# Designing a nanobody against a Paramecium ubiquitin-like domain

The target was a ubiquitin-like domain-containing protein from Paramecium: MNQRFKCCTNESIQDRFTIIVENHENDRDYIEVTLNEKIFDVKKRIFNQQINPAKSQLYFKRTKLQNDQTIKDCQLKQDSMVYIIYGDNISE

The starting nanobody, numbered sequentially along its chain: EVQLVESGGGLVQAGGSLRLSCVASGIDISGDLTAWYRQPPGNERDWVATIDDDLTLYADSVKGRFTVSRDNAKNTLYLQMNSLEPEDTATYYCWDNYEQIWGQGTLVTVSS

The predicted pose of the binder on its target:
Amino acid sequence: MNQRFKCCTNESIQDRFTIIVENHENDRDYIEVTLNEKIFDVKKRIFNQQINPAKSQLYFKRTKLQNDQTIKDCQLKQDSMVYIIYGDNISE
Amino acid sequence: EVQLVESGGGLVQAGGSLRLSCVASGIDISGDLTAWYRQPPGNERDWVATIDDDLTLYADSVKGRFTVSRDNAKNTLYLQMNSLEPEDTATYYCWDNYEQIWGQGTLVTVSS
Repeated sequence: MNQRFKCCTNESIQDRFTIIVENHENDRDYIEVTLNEKIFDVKKRIFNQQINPAKSQLYFKRTKLQNDQTIKDCQLKQDSMVYIIYGDNISE
Repeated sequence: EVQLVESGGGLVQAGGSLRLSCVASGIDISGDLTAWYRQPPGNERDWVATIDDDLTLYADSVKGRFTVSRDNAKNTLYLQMNSLEPEDTATYYCWDNYEQIWGQGTLVTVSS
């Protein structure tokens, strides 16, 4: 009996989607995320890992996204527009 | 209706100072990410400075000369511009991230 058919369902694929991250120069990066992924881990991948996650902040609408929140906690979905700021005088 | 209105632009000599104001109405900008941009004549709009309640950021070209501030009680964003250079000549715009809106702009002309 082959057990692959049970574990190969679409559940992990259904959790994956793309958000749009834009910086102050209107550069955009398209980041694939999963619902249970933490914001801090997403920051590690933005702009080809050029952003220090501890020195950056993400905003969705009026909400600053906290590092320990998940994508689901932030109510992000396919094509959500997220703004990033970064620099030496930013912490978290 | 939601508006951002810039003021304080004008003609100033190189080396001089100018203070811009951006008054918001129809929204409360406290807690928002807000910014100043500028558009030099015949050029694209460039980022100048960003402020929220926790931080300030500046473009390298203005760092040390410009100071962004915000008075949340007056619902007003400010840009203090010191040591102005002719290259700072531009129309200055304020921007609110939450509403995705721009002001109409205020012209700053720096003469040599």

All structures and binding effects described here were computed, not measured.

## CDR1 and CDR3

The edit L33K had a predicted consequence for complex formation: a loss. In CDR1, Leu33 had rested against the target's Tyr59, Tyr83 and Ile85. The variant could not be placed reliably, but burying a charge on this hydrophobic strand surface was probably costly. The starting design remained the incumbent, the best so far and the basis for the next variant.

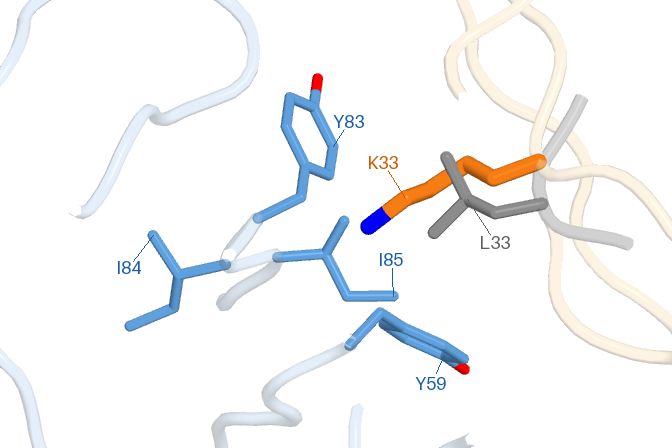
L33K near target Tyr59, Tyr83, Ile84 and Ile85, with the old side chain gray, the new one orange and target residues blue. Here and below, any dashes link polar atoms that lie close in one sampled model; some don't hold up in repeat predictions, and the text doesn't count them.

For predicted binding, D32Y+L33F+N97I was detrimental. It removed Asp32's salt bridge to target Arg62, enlarged Leu33 and replaced CDR3's Asn97, which had only grazed the target. With no trustworthy pose for the variant, the loss could not be traced to any one edit.

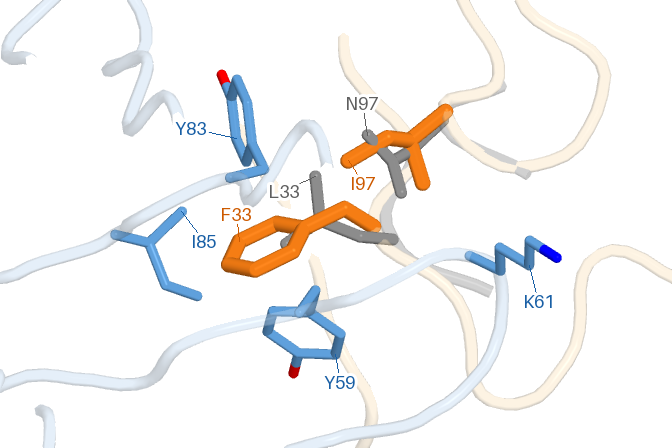
L33F and N97I laid onto the incumbent's pose, near target Tyr59, Lys61, Tyr83 and Ile85.

T34L likely left complex formation unaffected. Neither side chain at this CDR1 position kept a steady hold on the target. Binder Asp52 and Asn97 gained packing against target Tyr59 and Tyr83, respectively, without evident benefit, and the edit was dropped.

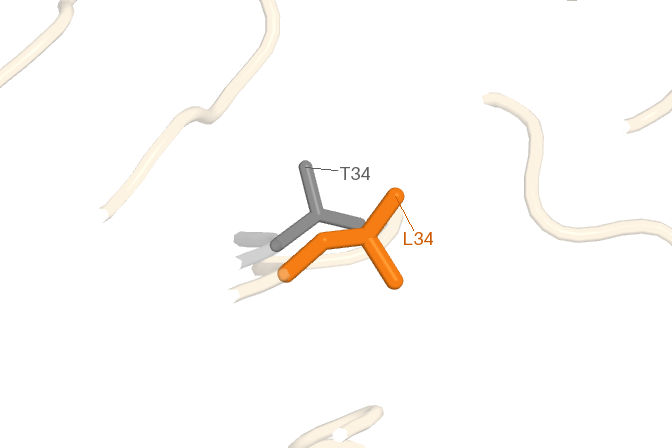
T34L, with no target residue near enough to draw.

D28E+D32G+Y98W made no appreciable difference to computed binding and was not kept. CDR1 lost both Asp28's backbone hydrogen bond and Asp32's salt bridge to target Arg62. In CDR3, Tyr98 had lain against target Lys61 and Arg62, whereas Trp98 met only Arg62. Either the lost contacts mattered little or the edits offset one another.

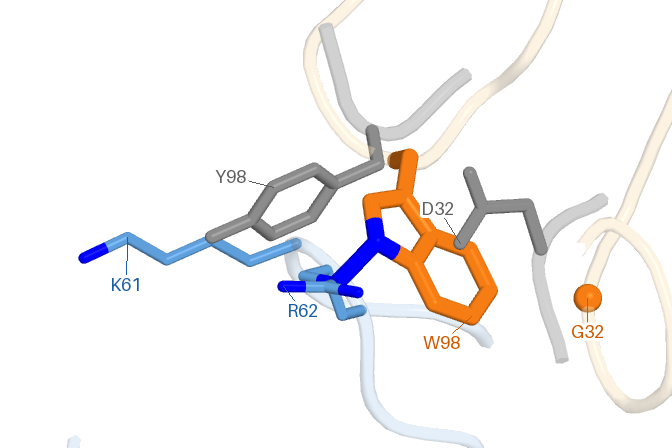
Y98W and D32G near target Lys61 and Arg62.

## CDR2 and the neighboring loops

For modelled binding, L57V was neutral, and the incumbent stood. Leu57 in CDR2 had touched target Ile85 and Ile90, while the shorter valine reached only Ile85. The pose shifted, bringing binder Thr50, Asp52 and Leu55 into new packing that may have compensated.

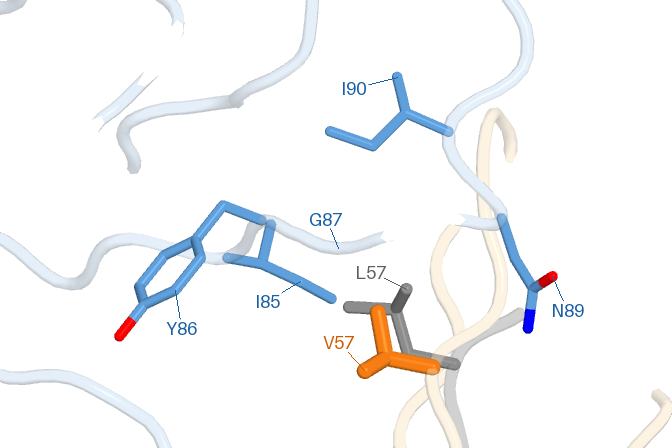
L57V near target Ile85, Tyr86, Gly87, Asn89 and Ile90.

D32E+D54R+N97Q likely favored complex formation, and this variant became the incumbent. Glu32 preserved the salt bridge to target Arg62, and the longer Gln97 settled against target Tyr83. In CDR2, position 54 exchanged a salt bridge with target Lys64 for a hydrogen bond to the backbone of target Ala54. As the pose shifted, binder Asp53 took over the Lys64 bridge, Asp52 and Leu55 gained packing, and Asp28 lost its hydrogen bond. No single edit could be credited.

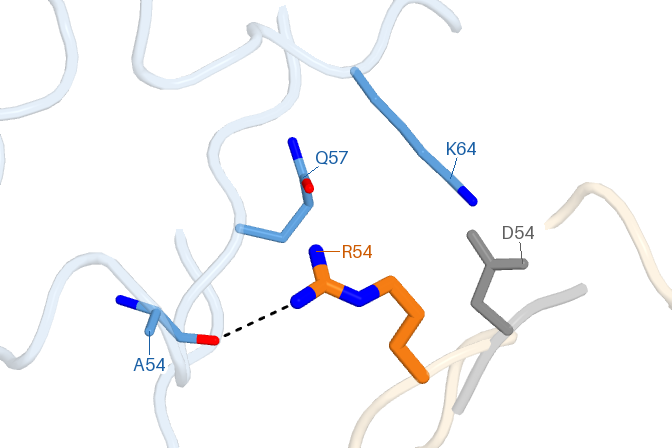
D54R near target Ala54, Gln57 and Lys64.

T56L brought a loss in predicted binding and was discarded. Thr56 in CDR2 had only brushed target Ser91, and the variant's placement was uncertain. A greasy side chain may have suited this polar loop poorly, though so faint a contact explained little.

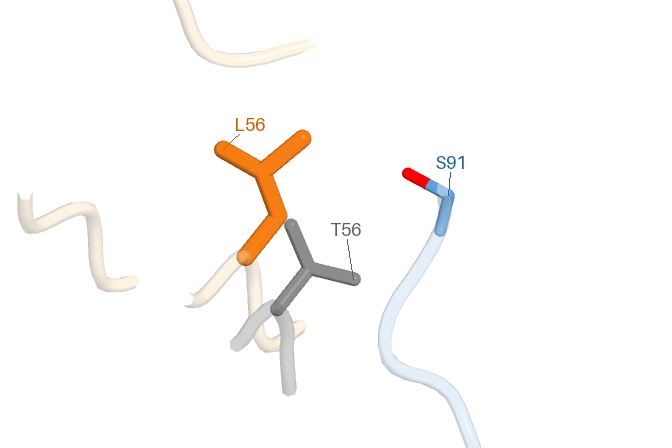
T56L near target Ser91.

I27V+T56S+Y98S was computed to be detrimental to binding, so the incumbent stayed. Binder Ile27 and Thr56 had made only glancing contacts, whereas Tyr98 had covered target Lys61 and Arg62. Losing that ring was a plausible cause, but the edits came together and yielded no dependable pose.

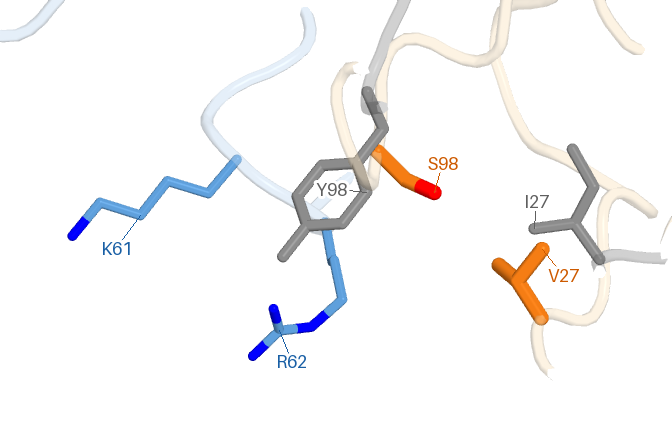
Y98S and I27V near target Lys61 and Arg62.

T56K was predicted to favor complex formation strongly, and it was carried forward. Where threonine had skimmed target Ser91, Lys56 formed a backbone-to-backbone hydrogen bond with it. Binder Tyr58, through its backbone, along with framework Asp60 and Lys63, also gained hydrogen bonds to target Asn89. The benefit probably came from a closer fit along the target's C-terminal loop, although these contacts did not reveal why lysine produced it.

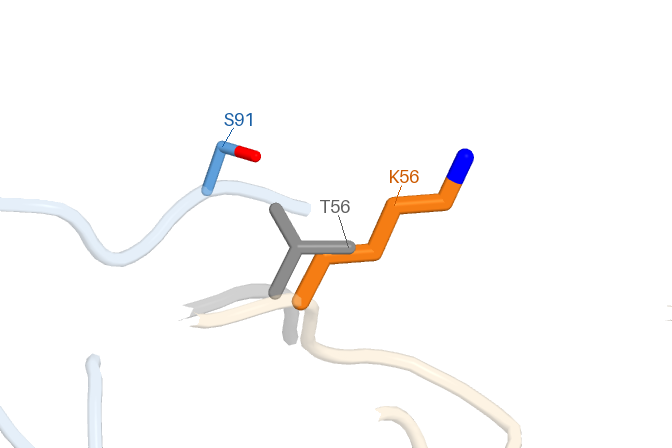
T56K near target Ser91.

## The hydrophobic surface around target Ile85

L33K, made this time on the new incumbent, caused a large loss in predicted binding and was rejected. Leu33 had still been seated on target Tyr59, Tyr83 and Ile85, and lysine again left the complex unresolved. The same direction in two backgrounds supported the inference that this patch needed a nonpolar partner.

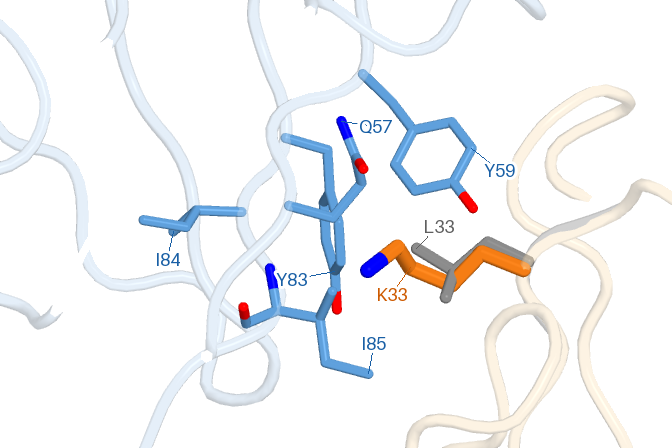
L33K laid onto the incumbent's pose, near target Gln57, Tyr59, Tyr83, Ile84 and Ile85.

For predicted binding, T50V was beneficial, and it joined the incumbent. Thr50 in CDR2 had leaned on target Ile85, and valine engaged target His24 as well. Replacing a hydroxyl with a methyl preserved the branched shape while probably improving the nonpolar fit. In the framework, Trp47 gained contact with target Glu25, and Lys63 lost its hydrogen bond to target Asn89.

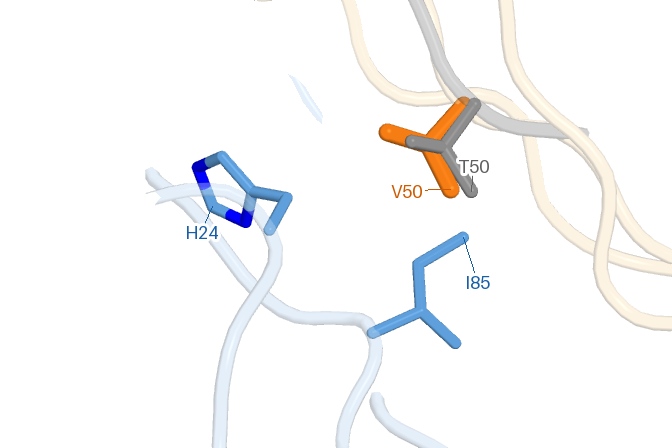
T50V near target His24 and Ile85.

V50S likely disfavored complex formation, so valine stayed. Serine scarcely reached target His24 and Ile85, and binder Trp47 lost its contact with target Glu25. The order of valine, then threonine, then serine suggested that this site rewarded nonpolar surface.

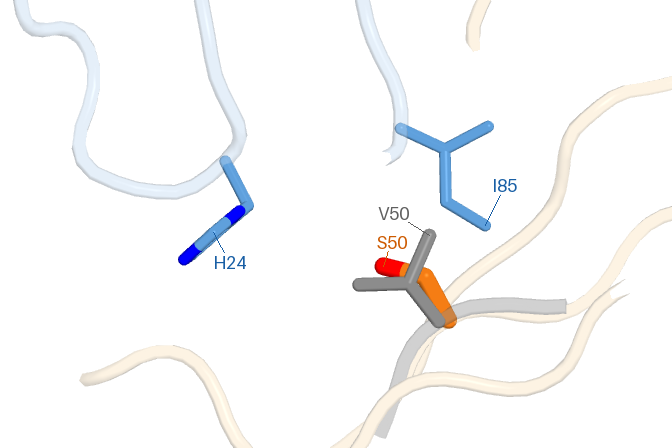
V50S near target His24 and Ile85.

## Contacts with the target's loops

Y58L produced no real difference in modelled binding and was set aside. Both residues at this CDR2 position hydrogen-bonded to target Asn89 through the backbone, which probably explained why the ring was dispensable. Binder Lys63 regained its bond to the same asparagine, to no clear advantage.

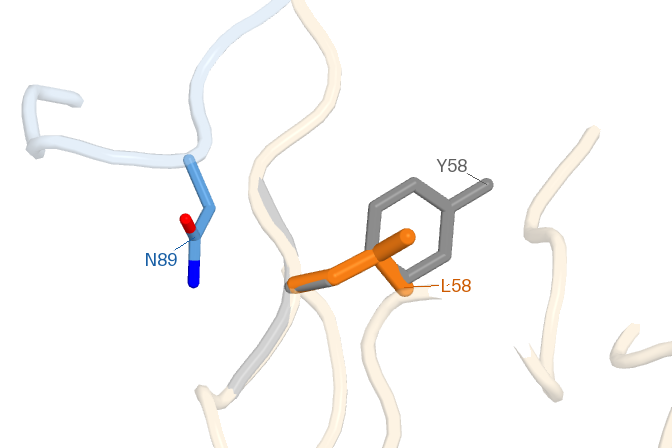
Y58L near target Asn89.

Y98R was detrimental to computed binding, and tyrosine was retained. The ring had rested on target Lys61 and Arg62. Arginine still touched Arg62 but set one positive charge beside another, making repulsion a likely cause. Binder Glu32 also lost its salt bridge to that target arginine, and Leu57 its packing against target Ile85, although Lys63 recovered its bond to target Asn89.

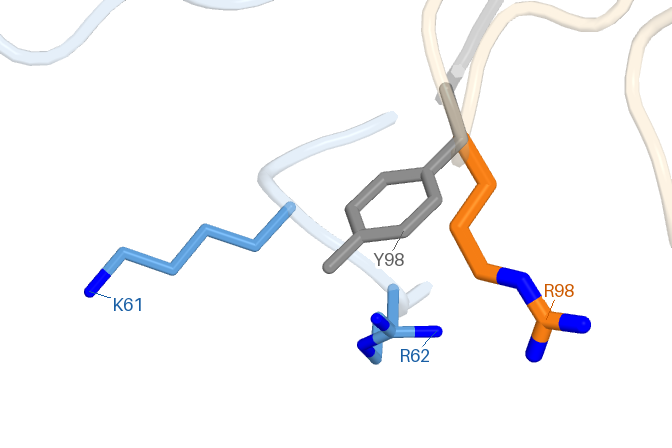
Y98R near target Lys61 and Arg62.

L57S+W95I+E99D was predicted to disfavor complex formation strongly and was not adopted. Leu57 had by now spread across target His24, Ile85, Tyr86, Gly87, Asn89 and Ile90, whereas serine offered just a hydrogen bond to the Tyr86 backbone. In CDR3, Ile95 lost the contact that tryptophan had made with target Tyr83, while Asp99 preserved a salt bridge to target Arg62. The pose shifted, adding CDR2 contacts with target Asp88 and Ile90 but breaking others, including framework Tyr37's hydrogen bond to target His24. Lost hydrophobic bulk was a reasonable explanation, though no edit was isolated.

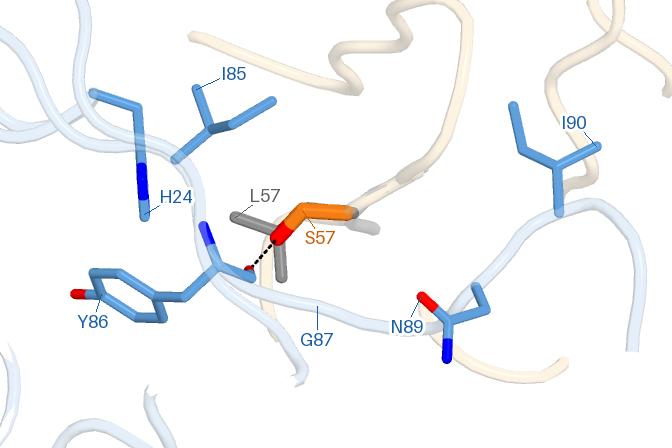
L57S near target His24, Ile85, Tyr86, Gly87, Asn89 and Ile90.

R54G led to a large loss in predicted binding, leaving the incumbent unchanged. Arg54 had hydrogen-bonded to the backbones of target Ala54 and Ser56 and lain against target Glu92 in a salt bridge. Glycine made only faint contact with target Ser91 and Glu92. Binder Lys56 picked up packing against that glutamate, but Asp53 lost its bridge to target Lys64, and Val50 and Leu55 lost some packing. Arginine's reach and charge thus appeared to steady much of CDR2.

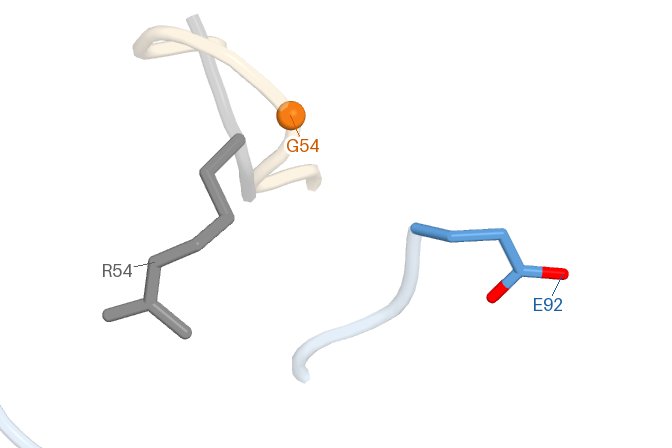
R54G near target Glu92, with the incumbent laid onto the variant's pose.

## The whole interface

The best design carried D32E+T50V+D54R+T56K+N97Q and was predicted to bind far better than the start, with a confidently modelled interface.

Its sequence: EVQLVESGGGLVQAGGSLRLSCVASGIDISGELTAWYRQPPGNERDWVAVIDDRLKLYADSVKGRFTVSRDNAKNTLYLQMNSLEPEDTATYYCWDQYEQIWGQGTLVTVSS

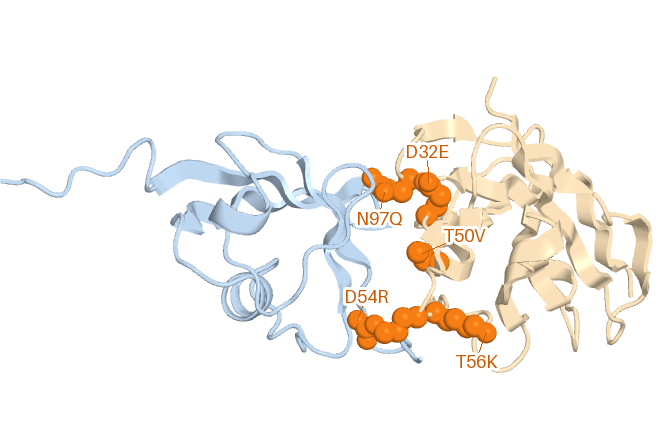
The final complex, with the target pale blue, the binder pale orange and side chains that differ from the start as orange spheres.

The predictions favored a nonpolar center, with leucine at binder position 33 on target Tyr59, Tyr83 and Ile85, and valine at 50 against target His24 and Ile85. Binder Leu57 and Trp95 extended this surface, although valine was tolerated at 57 in the starting design.

Around that center, they favored arginine at 54, reaching target Glu92 and the backbone of target Ala54 and Ser56, and lysine at 56, whose backbone paired with target Ser91. Near target Arg62, they supported an aromatic residue at 98. Binder Glu32 and Glu99 supplied salt bridges there, though neither was shown to be essential.

The changes to avoid, by these predictions, were lysine at 33, serine at 50, glycine at 54, leucine at 56, arginine at 98 and, less certainly, shrinking 57 and 95 together.